User: The nanobody covers a mostly helical face of dihydroneopterin aldolase from Hyphomicrobiales, bordered by a loop and an edge strand. These are the two chains.
Target sequence: MNVTRTVIVRNLSIPISIGVHEHEKHGPQRLLVSVEAEIEPAGRADDRLDTTLDYDLICDFIRAQARQPHVELQETVARRVLDFTLGLPGVVKVMVETRKPDVFDDCDYVGSRLSAKVTK
Starting nanobody sequence: QVQLVETGGGLVQAGGSLRLSCAASGNTFSIIRMGWYRQAPGKQRELVAAIIGDGFTFYADSVQGRFTISRDNAKNAVYLQMNSLTPEDTAVYFCNALALIDGELNIRIPYWGQGTQVTVSS

Structure prediction before any mutation:
């Protein structure tokens, strides 16, 4: 039986200059970023540090987005995080979701989700 | 269909500089991410720097401020300028690329170079 391993970053909050509307261009807003990164099966290296994905690296990349010039679309941030994470050794499949929780009073968030995998 | 060839490795004294080059050939229009990884003897391969499709650059903490990744789209090449080298930078450095597959929006294919040795003596 193969056990799937997934490293999860859930709702990492960054203050980011983002959005297409003029009122969004006058200061940062919260963006919540989630990543699920599926890793190659660790059948030979159970409970070994050298078989794990460094989620600190993913979090650092996400935080680096907050220091960038204004971005129009959530998909731009999600695409950067997706393609960065897919390039990390051992990663086979990634889902990235972004959420703007402060856009509307009457919904929890508006967001974007991207998924992709690595093939040979 | 993408091939990556690294050049520029060698022996250098601590405090010195090297510039690595990685030339891509083949269907390079599909490349959306390039990066440099390194692997020291007995250690895991680790990310050094990446440059993503819209030009965003990212660096590992251990090299931040000392290394610079850049890309020349006309030459389909990526470079790593390495300054203030220390013996801890000694490793085989690998070029990496992710590419899109035509007609497959959710699939990436990775390519790796053969690696180039960097040795920093104290």
């Amino acid at each position: 039986m193969n056990v799937t391993r997934t490293v999860i970053v859930r709702n990492l909050s960054i203050p980011i200059s983002i959005g297409v509307h003029e009122h969004e261009k006058h200061g940062p807003q919260r963006l919540l970023v989630s990543v699920e990164a599926e890793i190659e099966p660790a059948g030979r290296a159970d409970d070994r540090l050298d078989t794990t994905l460094d989620y600190d690296l993913i979090c650092d990349f996400i935080r680096a987005q907050a220091r960038q010039p204004h971005v129009e679309l959530q998909e731009t941030v999600a695409r950067r995080v997706l393609d960065f994470t897919l390039g990390l050794p051992g990663v086979v499949k990634v889902m990235v979701e972004t959420r703007k929780p402060d856009v509307f009073d009457d919904c929890d968030y508006v967001g974007s989700r991207l998924s992709a995998k690595v093939t040979k | 269909q993408v091939q990556l060839v690294e050049t520029g490795g060698g022996l250098v004294q601590a405090g010195g500089s090297l510039r690595l080059s990685c030339a891509a050939s083949g269907n390079t229009f599909s490349i959306i991410r390039m990066g440099w990884y390194r692997q020291a003897p007995g250690k895991q391969r680790e990310l050094v720097a990446a440059i993503i499709g819209d030009g965003f650059t990212f660096y590992a903490d251990s090299v931040q401020g000392r290394f610079t990744i850049s890309r020349d789209n006309a030459k389909n090449a990526v470079y790593l300028q390495m300054n203030s080298l220390t013996p801890e930078d000694t490793a085989v450095y690998f070029c990496n690329a992710l590419a899109l597959i035509d007609g497959e929006l959710n699939i990436r294919i990775p390519y790796w170079g053969q690696g180039t040795q960097v040795t920093v003596s104290s």
What does the binder meet on that surface?

Advisor: Each residue number counts straight along its own chain, not by an antibody scheme. The target offers a greasy helical patch (Leu57, Phe61, Ala64, Phe84), charged neighbors (Asp60, Arg79, Arg80, Asp83), and a strand running through Lys117 into Thr119 and Lys120. In the starting template, CDR2 covers the patch, while CDR3 lies along the strand. The structures are modelled, and each verdict on binding is a computational call, drawn from how a structure prediction model scores the interface; nothing here is measured.

User: Take F58N/I109D first. What happens?

Advisor: Binder Phe58, in CDR2, packs on target Leu57, Asp60, Phe61, Ala64 and Phe84. Ile109, in CDR3, only grazes Thr119 and Lys120. Together the edits are predicted to be severely damaging, so the template stays. Neither new side chain gets a reliable placement. A likely reason is that polar Asn suits the greasy patch poorly, though the pair isn't separated.

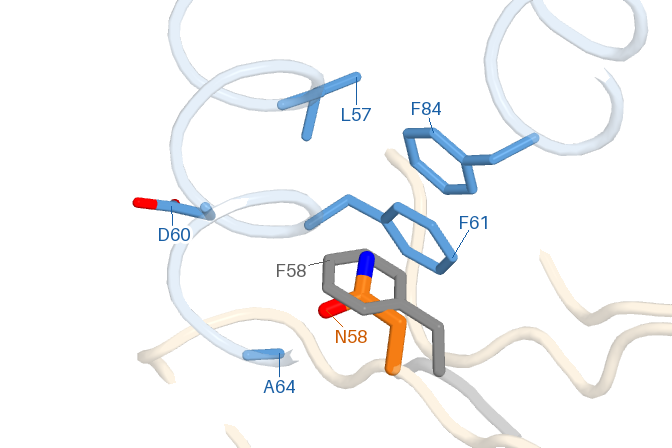
F58N, with the old side chain in gray, the new one in orange and target residues Leu57, Asp60, Phe61, Ala64 and Phe84 in blue. Here and below, any dashes link polar atoms that lie close in one sampled model; a bond that most other predictions lack is treated as absent in the text.

User: And I32F/I52A/D54P on the same template?

Advisor: Ile32 in CDR1 packs on target Asp83. In CDR2, Ile52 packs on Phe61 and Phe84, and Asp54 forms a salt bridge with Arg80. Predicted affinity decreases sharply, and the template is kept. The model can't settle on a pose for any of the three. Ala is smaller than Ile and Pro has no charge for Arg80, which may both contribute.

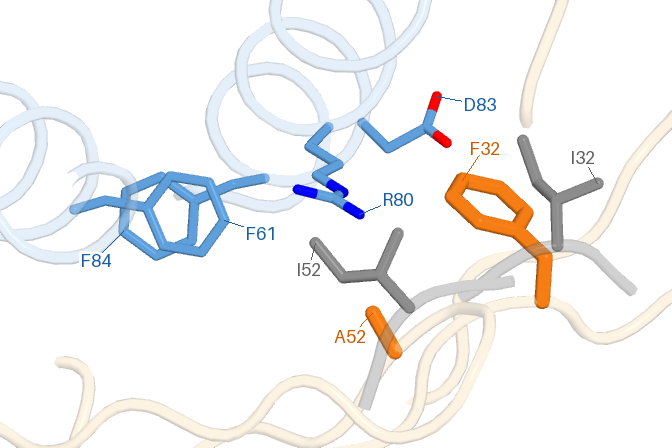
I32F and I52A near target Phe61, Arg80, Asp83 and Phe84.

User: What about F58L/I107Y/R108F?

Advisor: Phe58 covers the greasy patch. In CDR3, Ile107 packs on target Lys117 and Thr119, while Arg108 has a salt bridge with Asp83, sits near like-charged Arg79, and pairs backbone to backbone with Lys117 and Thr119. This design is expected to hurt binding badly; the template doesn't change. Its new contacts can't be read with confidence. Losing the positive charge opposite Asp83 is one plausible cost, but three edits are entangled.

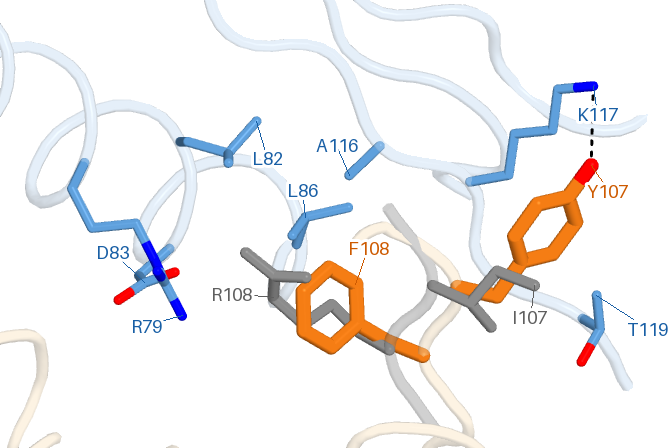
I107Y and R108F near target Arg79, Leu82, Asp83, Leu86, Ala116, Lys117 and Thr119.

User: Now I52D/F58H, which puts two more polar side chains in CDR2?

Advisor: Ile52 touches target Phe61 and Phe84, and Phe58 spans the whole patch. The pair is predicted to destabilize the complex, a plain loss, and the template remains. Asp52 now has only slight contact with Arg80, while His58 keeps Phe61 and Phe84 but loses Leu57, Asp60 and Ala64. Arg33 also gives up its hydrogen bond to the backbone of Asp83. Probably, charge and polarity replace greasy contact without adequate return.

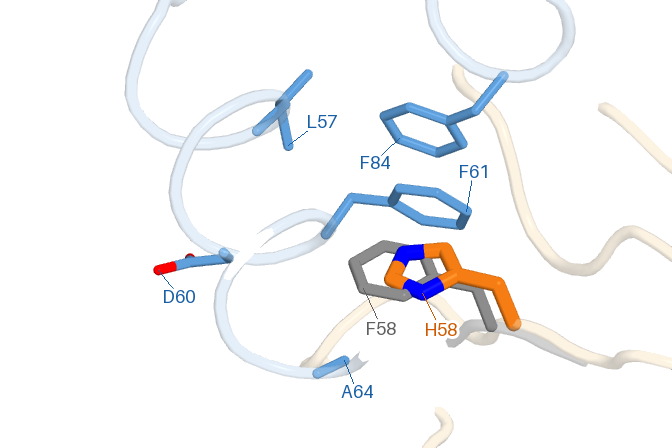
F58H near target Leu57, Asp60, Phe61, Ala64 and Phe84.

User: Does F58L/R108F, without a change at 107, behave differently?

Advisor: The old contacts are those just described: the patch for Phe58, and Asp83 plus the strand for Arg108. Predicted affinity again falls by a large margin, so the template holds. This time the pose is readable. Leu58 keeps only Phe61 and Phe84; Phe108 packs on Leu86 and Ala116 and retains its backbone pairing, but the salt bridge is gone. The smaller side chain at 58 and the missing charge at 108 could each explain the loss.

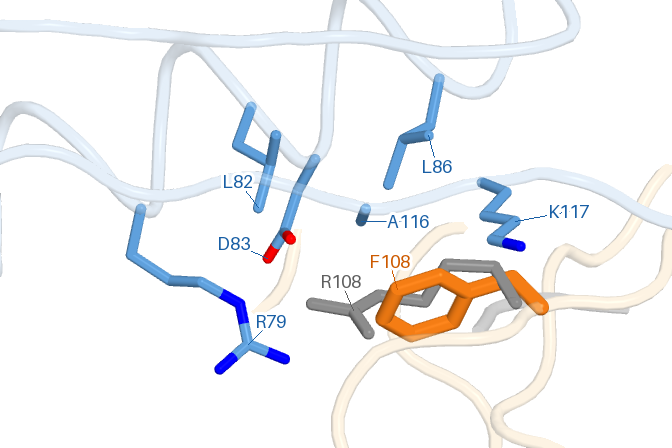
R108F near target Arg79, Leu82, Asp83, Leu86, Ala116 and Lys117.

User: How does I52L/I109D do?

Advisor: Ile52 packs on target Phe61 and Phe84; Ile109 has little contact with Thr119 and Lys120. The combination is predicted to be advantageous, and it becomes the new template. Leu52 keeps both aromatic contacts and adds Arg80. Asp109 forms a salt bridge with Lys120 and pairs with Thr119 through the backbone. Opposite charges at 109 offer a sensible reason, though the gain can't be assigned to either edit alone.

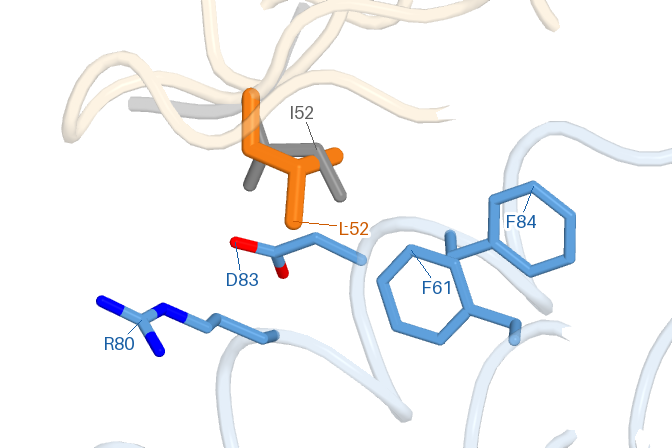
I52L near target Phe61, Arg80, Asp83 and Phe84.

User: On that new template, what does F58Y/I107V do?

Advisor: Phe58 still covers the patch, and Ile107 now packs on target Val118 and pairs with Thr119 through the backbone. The edits are expected to hurt, clearly though not drastically, and the template stays. Tyr58 keeps every old contact except Ala64. Val107 holds Val118 and adds Leu86, but elsewhere Asn96 loses its hydrogen bond to the backbone of Gly87. Tyr's added polar group may suit the greasy patch less well than plain Phe.

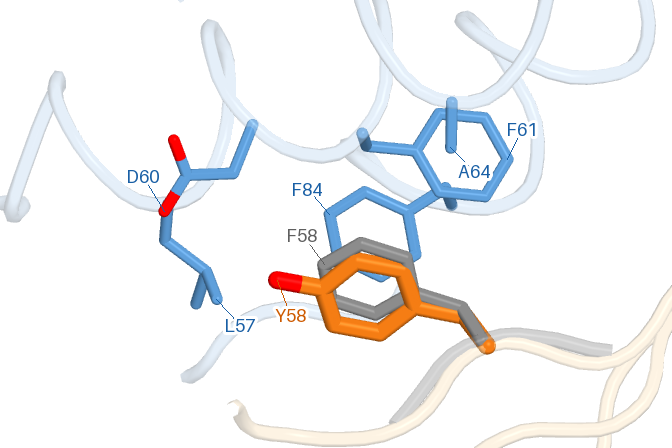
F58Y near target Leu57, Asp60, Phe61, Ala64 and Phe84.

User: Next, L52R/F58L/R108S?

Advisor: Leu52 packs on target Phe61, Arg80 and Phe84, and Phe58 on the patch. Arg108, in this template, makes only light contact with Val118 and Thr119. The triple edit is predicted to destabilize the complex strongly; the template is unchanged. None of the new side chains is placed dependably. Arg at 52 would bring positive charge toward positive Arg80, a likely problem, but not one this design isolates.

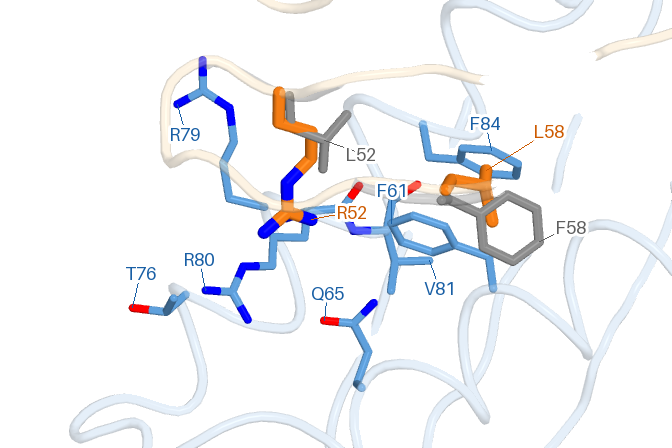
L52R and F58L, laid onto the earlier design's pose, near target Phe61, Gln65, Thr76, Arg79, Arg80, Val81 and Phe84.

User: And F58L/D109V?

Advisor: Phe58 fills the patch, while Asp109 holds target Lys120 by a salt bridge and Thr119 by backbone pairing. Predicted affinity drops heavily, and the template stands. The modelled contacts are too uncertain to interpret. Val can't supply the negative charge that Lys120 meets in the template, and Leu lacks Phe's aromatic ring; either may matter.

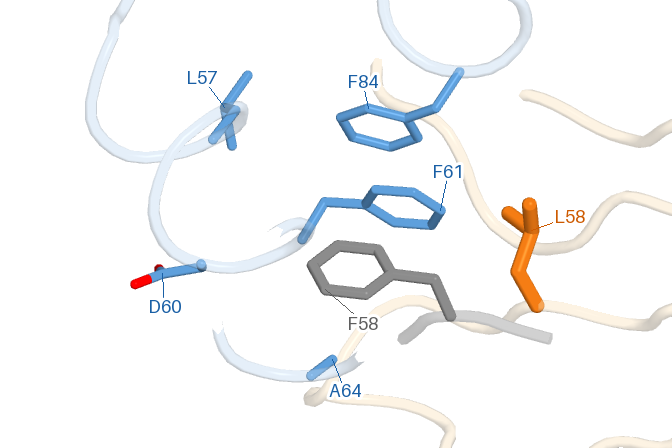
F58L near target Leu57, Asp60, Phe61, Ala64 and Phe84.

User: What if CDR2 gets a bigger side chain, with A50F/R108T?

Advisor: Ala50 packs on target Phe84, and Arg108 lightly meets Val118 and Thr119. The design is predicted to be highly damaging, so the template carries on. Phe50 reaches both Phe61 and Phe84, yet Leu52 loses Phe61 and Ile32 loses Asp83. Thr108 touches what Arg108 did. The bulk of Phe50 may be crowding its neighbors.

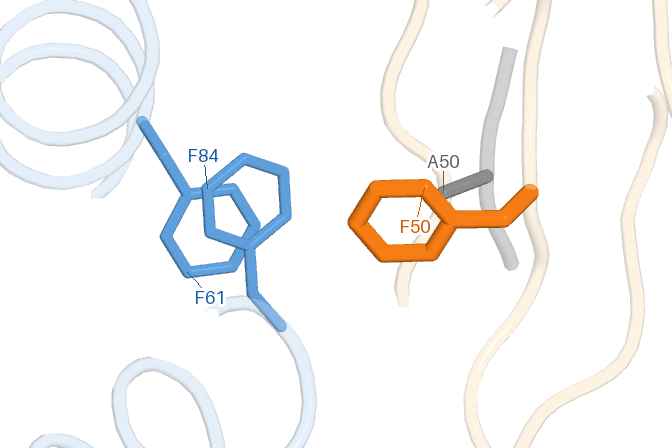
A50F near target Phe61 and Phe84.

User: How about R33K/L98I/R108W?

Advisor: Arg33 packs on target Phe84 and Gly87 and hydrogen-bonds to the backbone of Phe84. Leu98 packs on Leu86, and Arg108 has only its light strand contact. Binding is expected to weaken, and the template is retained. Lys33 hydrogen-bonds to the backbone of Asp83 and Phe84, Ile98 moves to Gly87, and Trp108 packs on Leu86. Several contacts are gained, while Ala50 loses Phe84 and Asn96 loses Gly87. The contacts don't single out a cause.

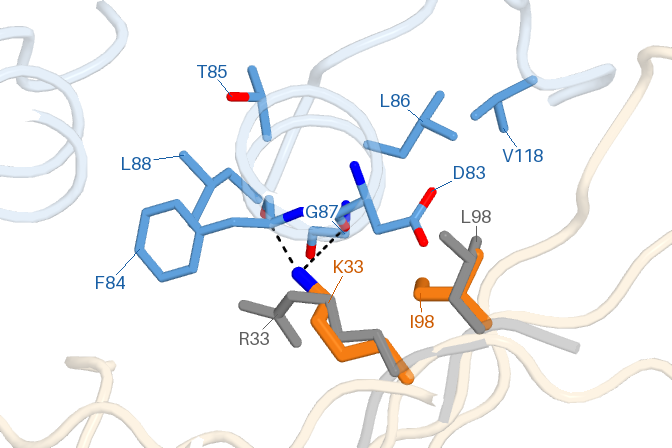
R33K and L98I near target Asp83, Phe84, Thr85, Leu86, Gly87, Leu88 and Val118.

User: Then F56I/R108T/P110I?

Advisor: Phe56, in CDR2, packs on target Phe61, Ala64, Gln65, Gln68 and Arg80. Arg108 is lightly engaged, and Pro110 packs on Gly87. The set is predicted to be tolerated, with essentially no change, and the template isn't replaced. Ile56 keeps Phe61, Gln68 and Arg80; Thr108 gains hydrogen bonding with Thr119; Ile110 stays on Gly87. A greasy side chain at 56 seems to preserve enough contact without an aromatic ring.

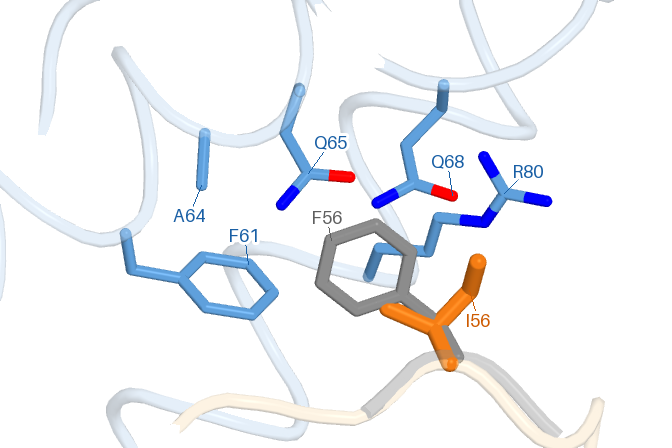
F56I near target Phe61, Ala64, Gln65, Gln68 and Arg80.

User: F58L/I107V shares its second edit with F58Y/I107V. What does it do?

Advisor: Phe58 packs across the patch, and Ile107 meets target Val118 and Thr119. A large fall in predicted affinity follows, and the template survives. The model gives no dependable contacts for either new residue. Since only residue 58 differs between the two designs, Leu there is predicted to be worse than Tyr. An aromatic ring probably matters at this position.

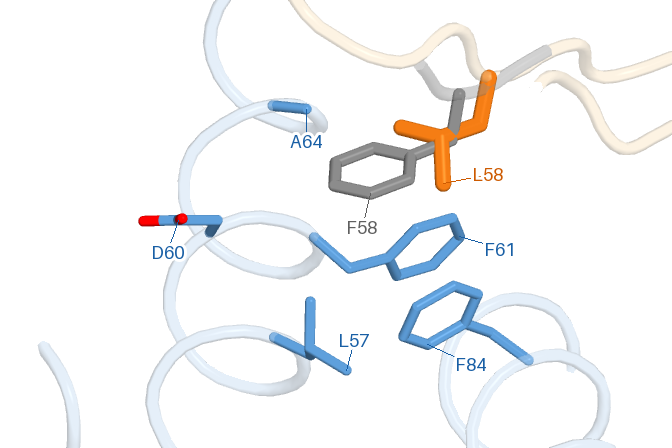
F58L near target Leu57, Asp60, Phe61, Ala64 and Phe84.

User: And A50S/D54N?

Advisor: Ala50 packs on target Phe84, and Asp54 has a salt bridge with Arg80. These edits are predicted to be very damaging; the template is kept. Neither Ser50 nor Asn54 lands in a trustworthy position. Asn lacks the charge that pairs with Arg80, and Ser is more polar than Ala beside Phe84, but the pair can't be untangled here.

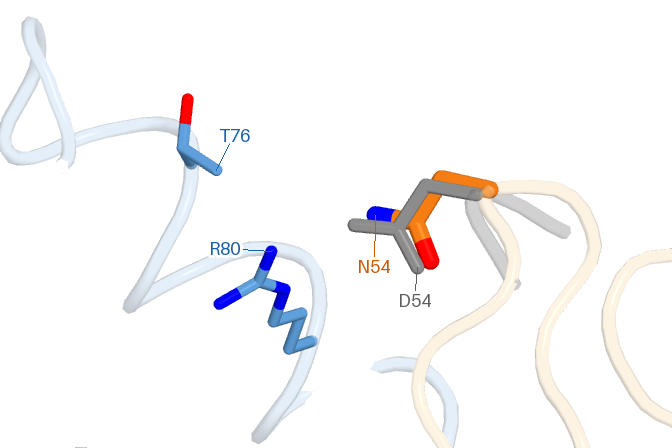
D54N, laid onto the earlier design's pose, near target Thr76 and Arg80.

User: What does R33Q/D54G do to those charged contacts?

Advisor: Arg33 meets target Phe84 and Gly87, and Asp54 pairs with Arg80. The change is predicted to be neutral overall, leaving the template in place. Gln33 hydrogen-bonds to the backbone of Asp83 and Phe84, while Gly54 makes no lasting contact. The Asp54 salt bridge therefore seems dispensable in this combination, perhaps because Gln33 compensates.

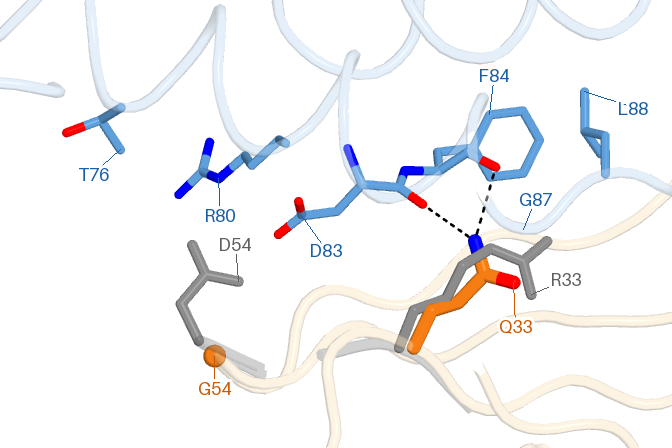
R33Q and D54G near target Thr76, Arg80, Asp83, Phe84, Gly87 and Leu88.

User: Next comes F56L/F58N/I107T.

Advisor: Phe56 and Phe58 lie side by side on the helical patch, and Ile107 packs on target Val118. The trio is expected to hurt a great deal, so the template persists. Leu56 keeps Phe61, Gln68 and Arg80. Asn58 retains only Phe61 and Phe84, and Thr107 shifts to Thr119. Asp109 also loses its backbone pairing with Thr119. Polar Asn on the greasy patch is a reasonable suspect.

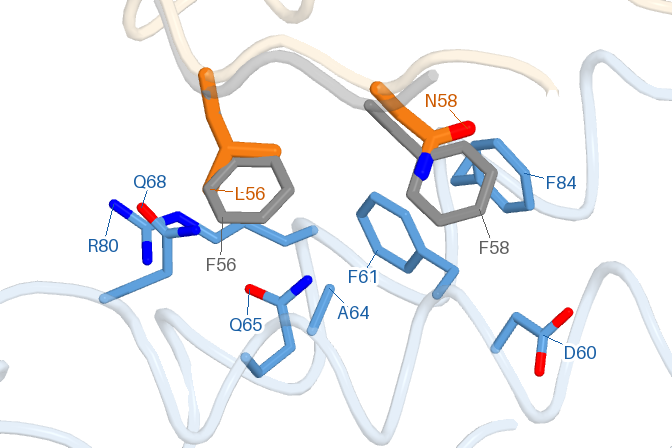
F56L and F58N near target Asp60, Phe61, Ala64, Gln65, Gln68, Arg80 and Phe84.

User: And R33A/F56L/P110L?

Advisor: Arg33 meets target Phe84 and Gly87, Phe56 spans Phe61 through Arg80, and Pro110 packs on Gly87. Together the edits are predicted to stabilize the complex, a plain improvement, and this design becomes the template. Ala33 makes no steady contact. Leu56 keeps Phe61, Gln68 and Arg80, while Leu110 adds Val118 to Gly87. Nearby, Tyr37 gains Leu88 and Arg45 gains Pro89. Extra greasy contact at 110 may help, but no single edit earns the credit.

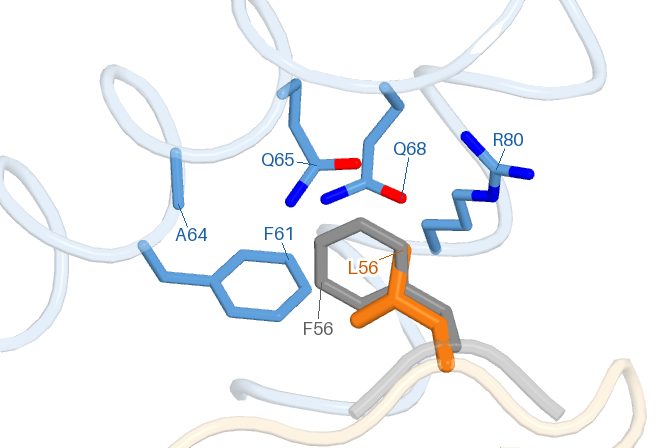
F56L near target Phe61, Ala64, Gln65, Gln68 and Arg80.

User: Where does that leave the sequence, and what does this target want from a binder?

Advisor: That last template is the best design overall, carrying R33A/I52L/F56L/I109D/P110L, and its predicted affinity is far above the start.
Final nanobody sequence: QVQLVETGGGLVQAGGSLRLSCAASGNTFSIIAMGWYRQAPGKQRELVAAILGDGLTFYADSVQGRFTISRDNAKNAVYLQMNSLTPEDTAVYFCNALALIDGELNIRDLYWGQGTQVTVSS

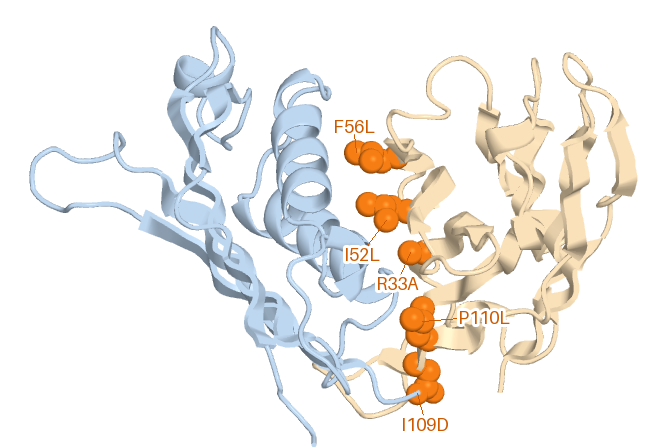
The whole final complex, with the target in pale blue, the binder in pale orange and the side chains that differ from the start as orange spheres.

The predictions favor a greasy CDR2 over target Leu57, Phe61, Ala64 and Phe84. Phe58 is the center of it: Asn, Leu, His and Tyr appear there only in losing designs, and Tyr looks less harmful than Leu. At 52, Leu belongs to a winning pair, while Ala, Asp and Arg occur only in losses. At 56, Leu or Ile can stand in for Phe. Small Ala50 is the safer choice, since Phe and Ser both come with large losses, though never alone.

Along the strand, the predictions favor a negative residue at 109 to meet Lys120, and a greasy one at 110. Ile107 is best left alone, as Tyr, Val and Thr bring no gain. Position 108 is harder to read: Thr is tolerated in one combination, while Phe, Ser and Trp appear only in losing ones. Arg33 looks replaceable, by Gln or Ala. Asp54 suits Arg80, yet Gly is tolerated alongside R33Q.

What to avoid, then, is polarity or lost bulk at 58, and positive charge at 52 near Arg80. Most edits come in groups, so these are leanings to test, not rules.